Scientist: The target is the cytochrome c-type biogenesis protein H Ig-like domain-containing protein from Halobacteriovoraceae.

Target sequence: MNIIKLSILSVIMYAAFSVQAESLSGIVNIKGKVPKGTLYIFAKKFGSAMPMPLAVQRIESPKYPVKFMLDESKKMIPSIPFKGPFVIVARISPSGSAMDKTGVEVKTSKPISLGAKDIQLTLIGNQ

Starting minibinder: NDDDDFPASGGESPAARRRRRILIRLAVLLMVFLPWRRRGGNDPEIARKFASYFRELLEELAAV

Modelled complex:
Amino acid sequence: MNIIKLSILSVIMYAAFSVQAESLSGIVNIKGKVPKGTLYIFAKKFGSAMPMPLAVQRIESPKYPVKFMLDESKKMIPSIPFKGPFVIVARISPSGSAMDKTGVEVKTSKPISLGAKDIQLTLIGNQ
Amino acid sequence: NDDDDFPASGGESPAARRRRRILIRLAVLLMVFLPWRRRGGNDPEIARKFASYFRELLEELAAV
Repeated sequence: MNIIKLSILSVIMYAAFSVQAESLSGIVNIKGKVPKGTLYIFAKKFGSAMPMPLAVQRIESPKYPVKFMLDESKKMIPSIPFKGPFVIVARISPSGSAMDKTGVEVKTSKPISLGAKDIQLTLIGNQ
Repeated sequence: NDDDDFPASGGESPAARRRRRILIRLAVLLMVFLPWRRRGGNDPEIARKFASYFRELLEELAAV
């Protein structure tokens, strides 16, 4: 195979990888007694002063453990790039409103890169 | 699990699911905006971004 044919094949394979969507995935579990409610899972930009999340998944009747996947299909605003580093937040809303912070919440402590899998979040309730 | 990606009853149309997802995002955007305003947020650059984000979501909703 001559060098020109090999170079063209490499560019095509590279371009194919470049169009593949990336995601964040993992599970949300509970420990102890948590209030019932809607589960929100947010991806926020790590270190950003802007409080708006980049992506959101809403699960109205969660059955724990809850598997989640955040990708471009779950973006808040289409024109904003879905790029890390991220903080992943899980929050239970007893009223169903994302404004309701009366439930429980957990966040990742270290910055999360796009493509991270097996992200583990545990919502810790009271006795 | 009942979530945005899986209809609870299995009868939701694709258009209805898309509309519901946009409405959820609008609600979340409002929930970011209102506390920002309540804490005294008035930076014109940030306010224009919020207006642009609301416009973008409303246009997406109109296109369903």

Colleague: Every structure and binding effect we discuss is a computed prediction, not a measurement.

Scientist: Is predicted binding worse or better with N1→M and L57→W in the binder?

Colleague: Far worse. In the starting design, N1 rests against the target's P62 and K63, hydrogen-bonding to the K63 backbone, while L57, in the second helix, touches the target's I77. The mutant cannot be placed reliably, so neither substitution can be singled out. The starting design remains the incumbent.

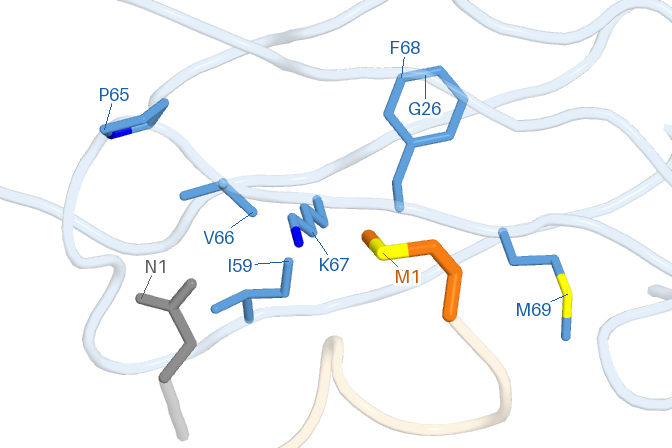
N1→M overlaid on the earlier pose near the target's I59, P65 and V66, with the old side chain gray, the new one orange and target residues blue. The close-ups each come from a single predicted structure, whose polar contacts are dashed; the text goes by what most predictions agree on, which may be fewer bonds.

Scientist: Does D2→N make the binder less effective in the model?

Colleague: No, about equally effective. D2, in the N-terminal loop, pairs backbones with the target's E60 and touches S61. Asparagine instead meets the target's I59 and V66 and hydrogen-bonds to the K63 backbone, while binder D4 loses its backbone bond to target R58. The loop seems to trade one arrangement for another, and the incumbent stays.

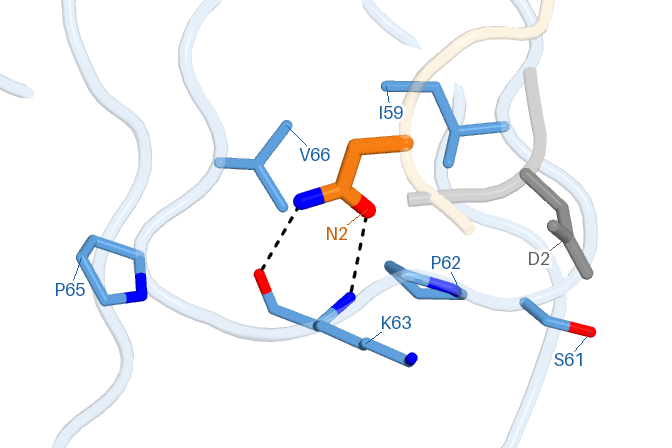
D2→N with the target's I59, S61, K63 and V66.

Scientist: Is the R21→W mutant predicted to bind worse than the incumbent?

Colleague: No, better. R21, in the first helix, has no lasting contact, whereas tryptophan lies against the target's V56 and K74. Its broad ring plausibly suits valine and the hydrocarbon stretch of lysine, whose charge could repel arginine. Some hydrogen bonds disappear elsewhere, but binder M31 gains the target's F42 and K101. This becomes the incumbent.

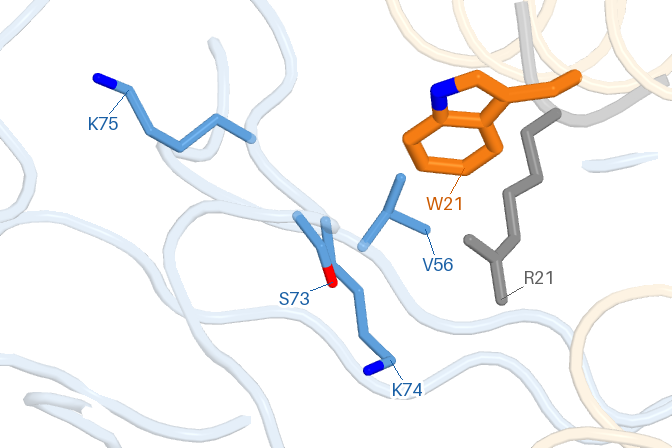
R21→W with the target's V56, S73, K74 and K75.

Scientist: Is binding expected to be worse or better with V32→L?

Colleague: Far worse. Valine in the first helix nestles against the target's P51 and M52. Leucine keeps M52 but exchanges P51 for M99, and neighboring binder M31 loses the target's F42 and A98. The longer side chain may disturb a close fit, so V32 stays.

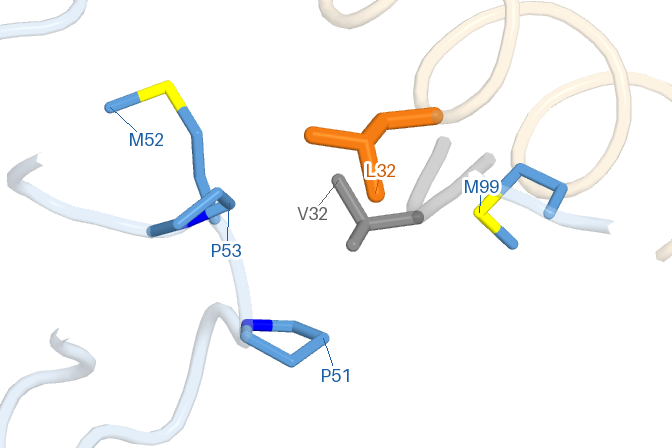
V32→L with the target's P51, M52, P53 and M99.

Scientist: Do M31→Y and E60→I weaken predicted binding?

Colleague: Yes, greatly. Binder M31 reaches the target's F42, A98, M99 and K101, but tyrosine retains just A98 and M99. Isoleucine at 60, in the second helix, sits more firmly on target P78, yet binder W21 leaves V56 and K74. A rigid ring may fit less well than flexible methionine, though the pairing leaves the cause open. Neither is kept.

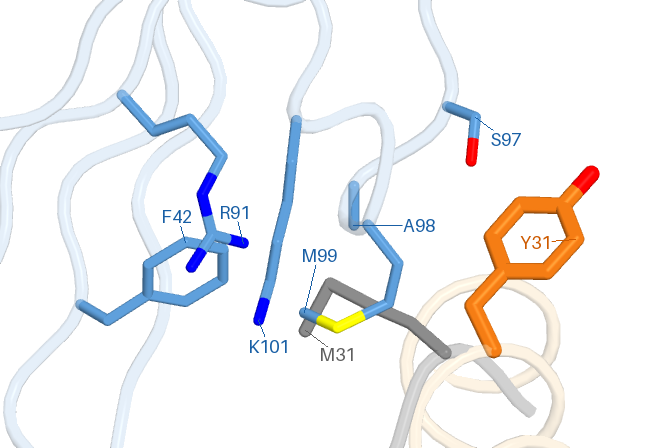
M31→Y with the target's F42, A98, M99 and K101.

Scientist: Is the I24→Q mutant a poorer binder than the incumbent in the predictions?

Colleague: Yes, much poorer. I24, in the first helix, leans on the target's R58, while glutamine finds no stable partner. Binder V28 also loses the target's F42 and P53. Isoleucine probably covers the nonpolar part of arginine and helps seat the helix, so it stays.

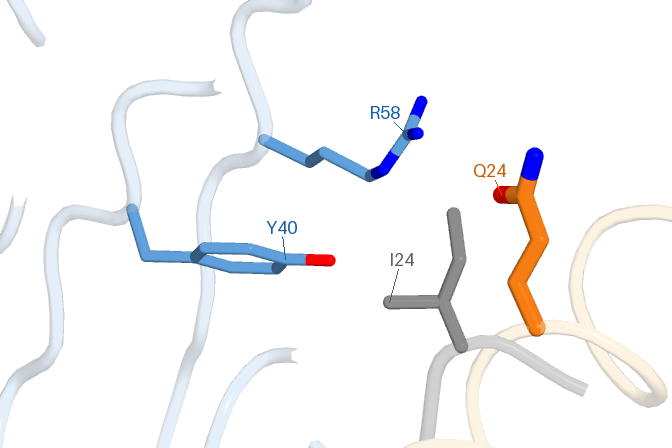
I24→Q with the target's Y40 and R58.

Scientist: Does modelled binding get worse or better with R25→W?

Colleague: Far worse. Binder R25 lies along the target's M76 and hydrogen-bonds to its backbone. With tryptophan, no dependable pose emerges. I infer that a bulky ring cannot replace a slender side chain with a polar tip here. R25 remains.

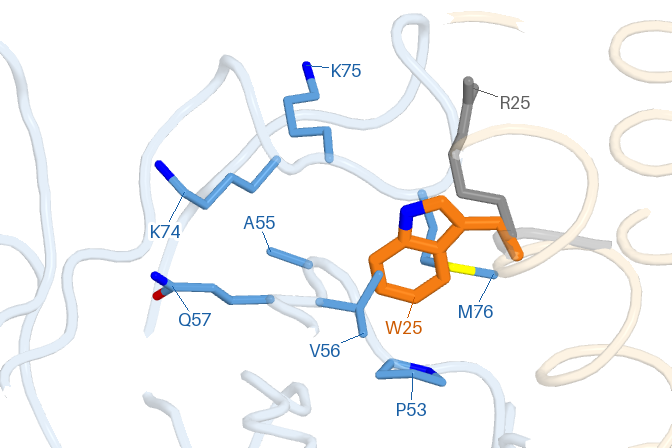
R25→W overlaid on the earlier pose near the target's V56, K74, K75 and M76.

Scientist: Is L29→E expected to make the binder less effective?

Colleague: Yes, much less. L29, in the first helix, makes a nonpolar contact with the target's M52, and the mutant's placement is uncertain. Burying a charge against methionine would probably cost hydration with no ionic partner in return. The incumbent stands.

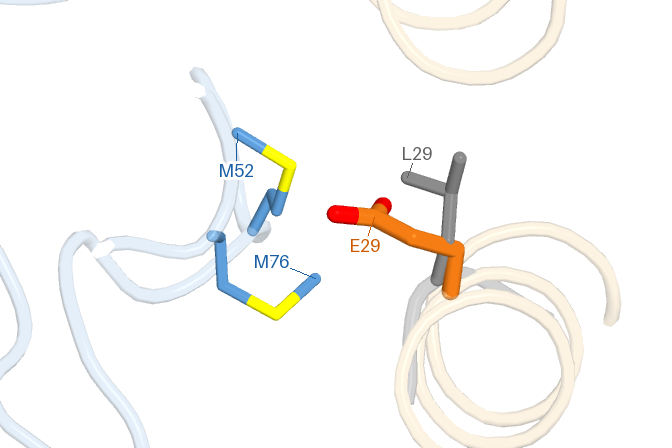
L29→E overlaid on the earlier pose near the target's M52 and M76.

Scientist: Does the V28→F mutant fall behind the incumbent in predicted binding?

Colleague: Yes, far behind. Binder V28 sits among the target's F42, P53 and M76. Phenylalanine keeps these and adds Y40, V56 and A98, but binder M31 loses F42 and K101, and binder I46 loses A49. The ring may crowd out its neighbors, so touching more need not help. Valine stays.

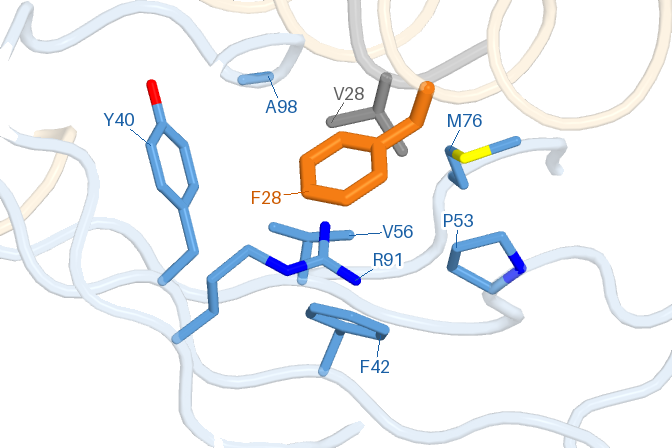
V28→F with the target's Y40, F42, P53, V56, M76 and A98.

Scientist: Is computed binding worse or better with V32→N and Y53→V?

Colleague: Far worse. Asparagine still meets the target's P51 and M52, but puts an amide against a nonpolar surface. Y53, in the second helix, spans the target's M50, M52, I77 and I80, while valine misses M50 and I80. Either change could be costly, and both are dropped.

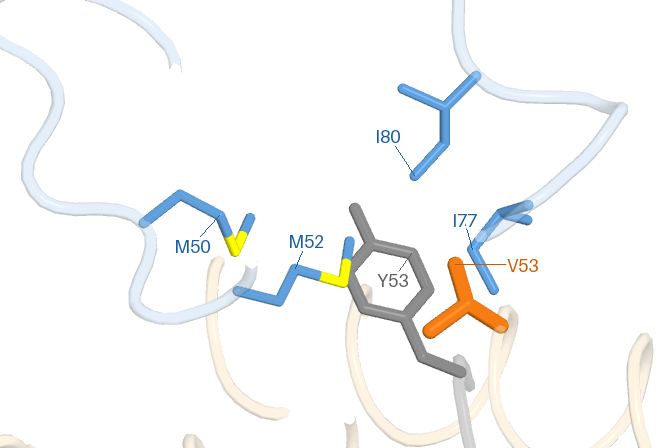
Y53→V with the target's M50, M52, I77 and I80.

Scientist: Does D5→T reduce the binder's predicted effectiveness?

Colleague: No, it is about the same. In the incumbent, loop residue D5 only grazes the target's R58 and I59. Threonine touches target K74, and binder N1 regains P62 and K63. These loop contacts apparently add little, and the incumbent is unchanged.

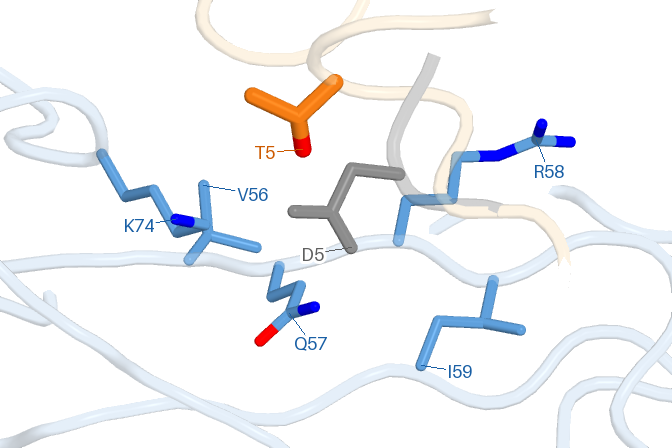
D5→T with the target's R58, I59 and K74.

Scientist: Is the mutant with Y53→N and L57→M expected to bind worse than the incumbent?

Colleague: Yes, far worse. Asparagine, like valine, keeps the target's M52 and I77 but loses M50 and I80. Methionine at 57 retains target I77 and adds M76, while binder V28 and M31 both leave F42. Losing the tyrosine ring is a plausible cause, though not isolated. Neither carries forward.

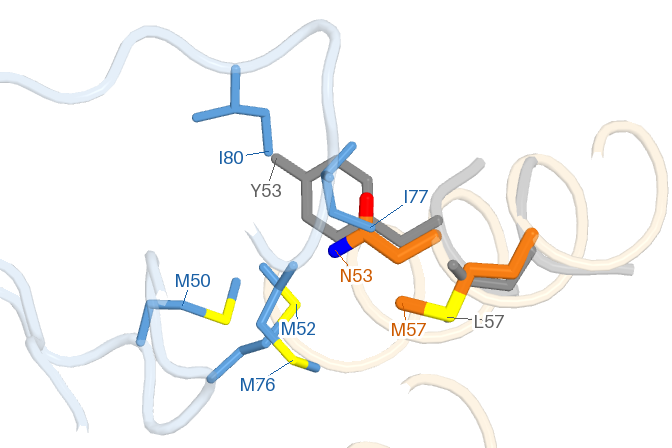
Y53→N and L57→M with the target's M50, M52, M76, I77 and I80.

Scientist: Are the binding predictions worse or better with R25→K and F50→M?

Colleague: Worse. Lysine preserves arginine's contacts with target M76 and adds a hydrogen bond to the K75 backbone. Methionine at binder position 50 touches the target's M50 and P51, as phenylalanine does. Binder M31 loses target K101, but the contacts offer no clear explanation. The incumbent holds.

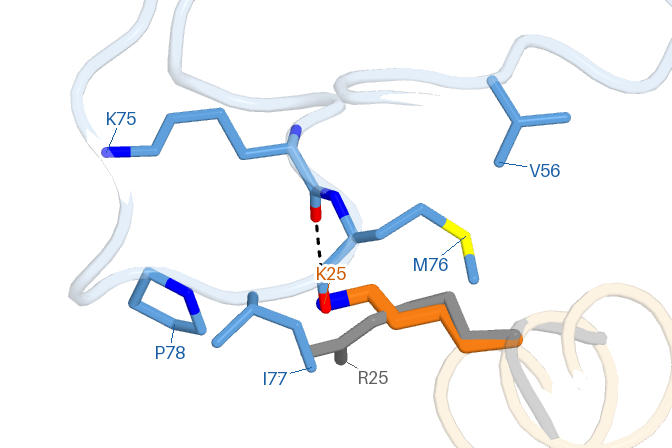
R25→K with the target's K75, M76 and I77.

Scientist: Do D5→H and W21→Q leave the binder less effective in the model?

Colleague: Yes, less effective. Histidine loses aspartate's faint contacts, and glutamine merely brushes target S73 where tryptophan covers V56 and K74. The binder shifts, and its L29 leaves target M52. This fits the earlier benefit of tryptophan, although histidine may contribute. Both are discarded.

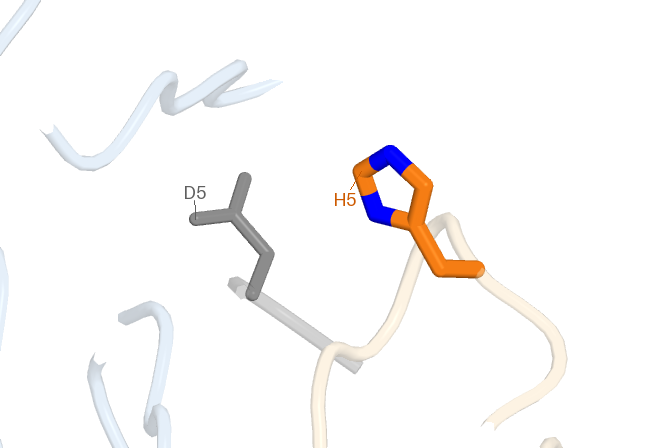
D5→H with the old binder overlaid on the new pose and no target residue close enough to draw.

Scientist: Is the mutant with L30→I and E60→K predicted to trail the incumbent?

Colleague: Yes, by a wide margin. Isoleucine loses leucine's light touch on target M99, while lysine settles against P78, which glutamate only skims. Binder R25 loses its bond to the target's M76 backbone, and binder V28 leaves F42 and P53. The first helix may be seated differently, but I cannot assign that to either substitution. Neither stays.

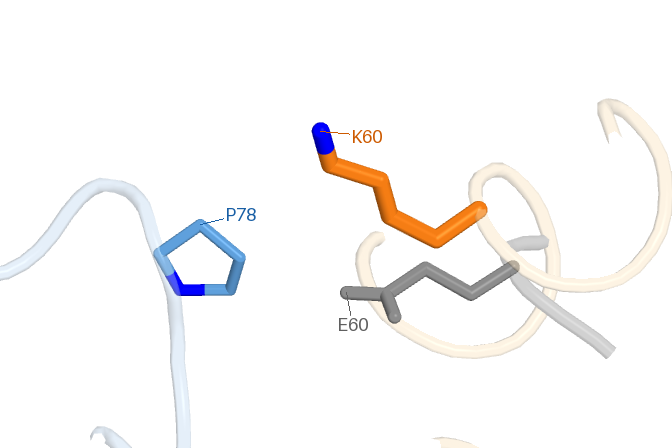
E60→K with the target's P78.

Scientist: Should we expect worse or better binding with I24→A and V32→I?

Colleague: Far worse. Alanine loses target R58, while isoleucine at 32 keeps valine's partners, P51 and M52. As with I24→Q, binder V28 leaves the target's F42 and P53. That repetition suggests I24 supports its neighbors, though extra bulk at 32 may also hurt. The incumbent remains.

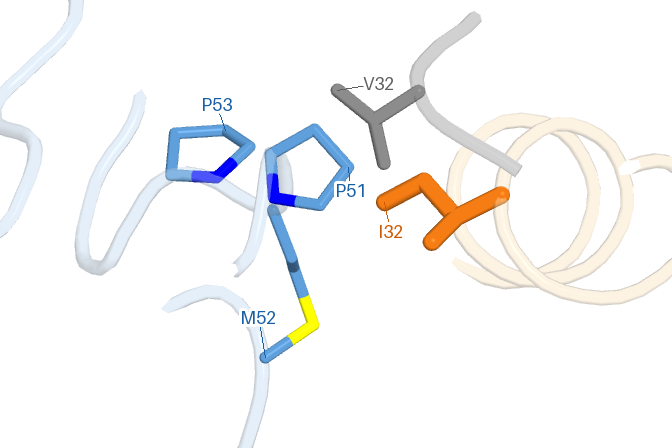
V32→I with the target's P51, M52 and P53.

Scientist: Do R25→I and V28→L impair predicted binding?

Colleague: Yes, severely. The model gives no trustworthy pose. Isoleucine's side chain cannot make arginine's hydrogen bond to the target's M76 backbone, and leucine may be too large for valine's place among F42, P53 and M76. Their effects cannot be separated, and both are left behind.

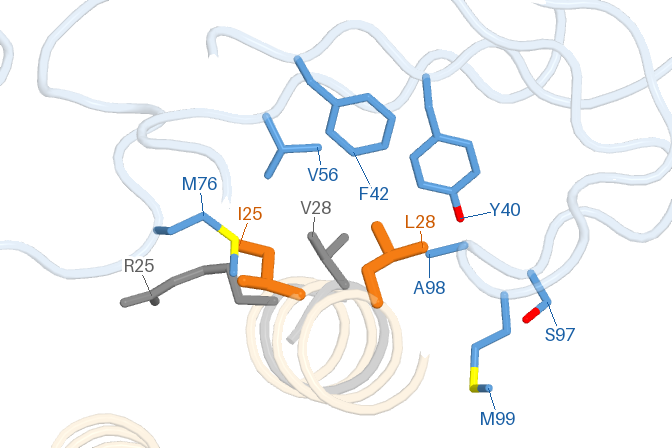
V28→L and R25→I overlaid on the earlier pose near the target's F42, V56 and M76.

Scientist: Is the mutant with D5→E and E56→T modelled as worse than the incumbent?

Colleague: No, better. Glutamate at 5 has no persistent contact, where aspartate grazes the target's R58 and I59. In the second helix, E56 skims the target's I77, P78 and S79, and threonine skims just I77. The contacts do not explain the gain, and neither substitution earns the credit alone. Both join W21 in the new incumbent.

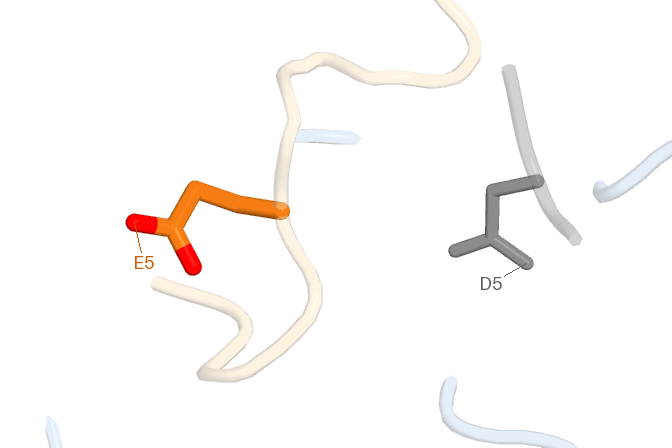
D5→E with the old binder overlaid on the new pose and no target residue close enough to draw.

Scientist: Is predicted binding worse or better with D3→R and E5→S?

Colleague: Neither; it is about unchanged. These loop positions have no sustained target contact before or after, which probably explains why even a charge reversal matters so little. The incumbent stays.

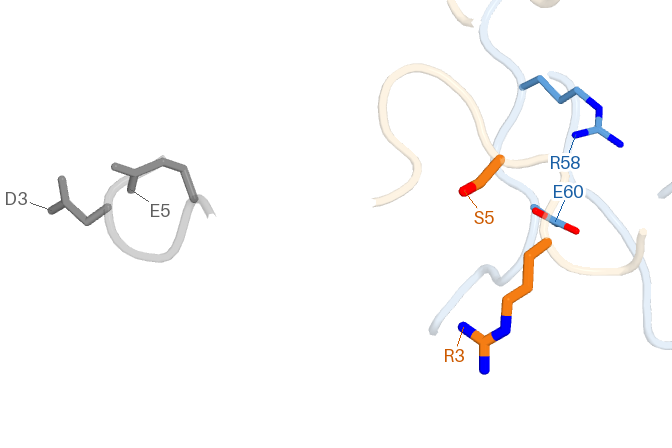
D3→R and E5→S near the target's R58 and E60, with the old binder overlaid on the new pose.

Scientist: Which design comes out best overall?

Colleague: The one carrying D5→E, R21→W and E56→T. Its interface is modelled with confidence, and it is predicted to bind far better than the starting design.

Final sequence: NDDDEFPASGGESPAARRRRWILIRLAVLLMVFLPWRRRGGNDPEIARKFASYFRTLLEELAAV

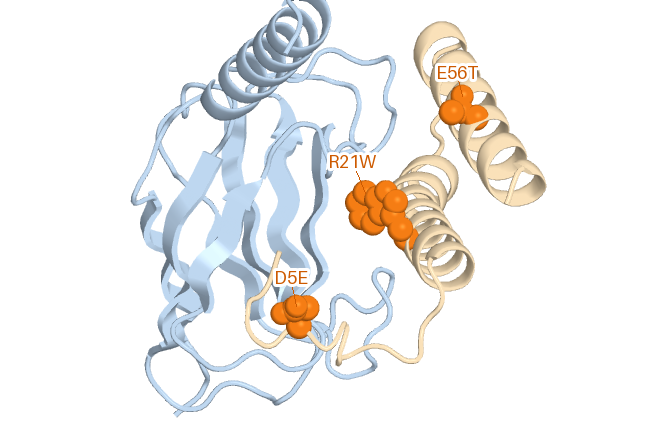
The final complex, with the target pale blue, the binder pale orange and side chains that differ from the start as orange spheres.

Scientist: What does this target want from a binder?

Colleague: The predictions favor a largely nonpolar face, closely fitted to its methionine-rich loops and the neighboring strands. On the binder's first helix, that means tryptophan at 21 against target V56 and K74, isoleucine at 24 against R58, and arginine at 25 reaching the M76 backbone. They favor compact valines at binder positions 28 and 32, the first by the target's F42, P53 and M76 and the second by P51 and M52, with leucine at 29 also on M52.

Binder M31 bridges the target's F42, A98, M99 and K101. On the second helix, F50 covers target M50 and P51, Y53 stretches from M50 to I80, and L57 meets I77. These look worth retaining, though each is changed only alongside another substitution.

The predictions argue against enlarging the binder's valines, making 24 polar, putting a bulky ring at 25 or placing a negative charge at 29. The N-terminal loop appears more tolerant at 2, 3 and 5. Added contacts are a poor guide by themselves, especially when the first helix gives up its existing ones.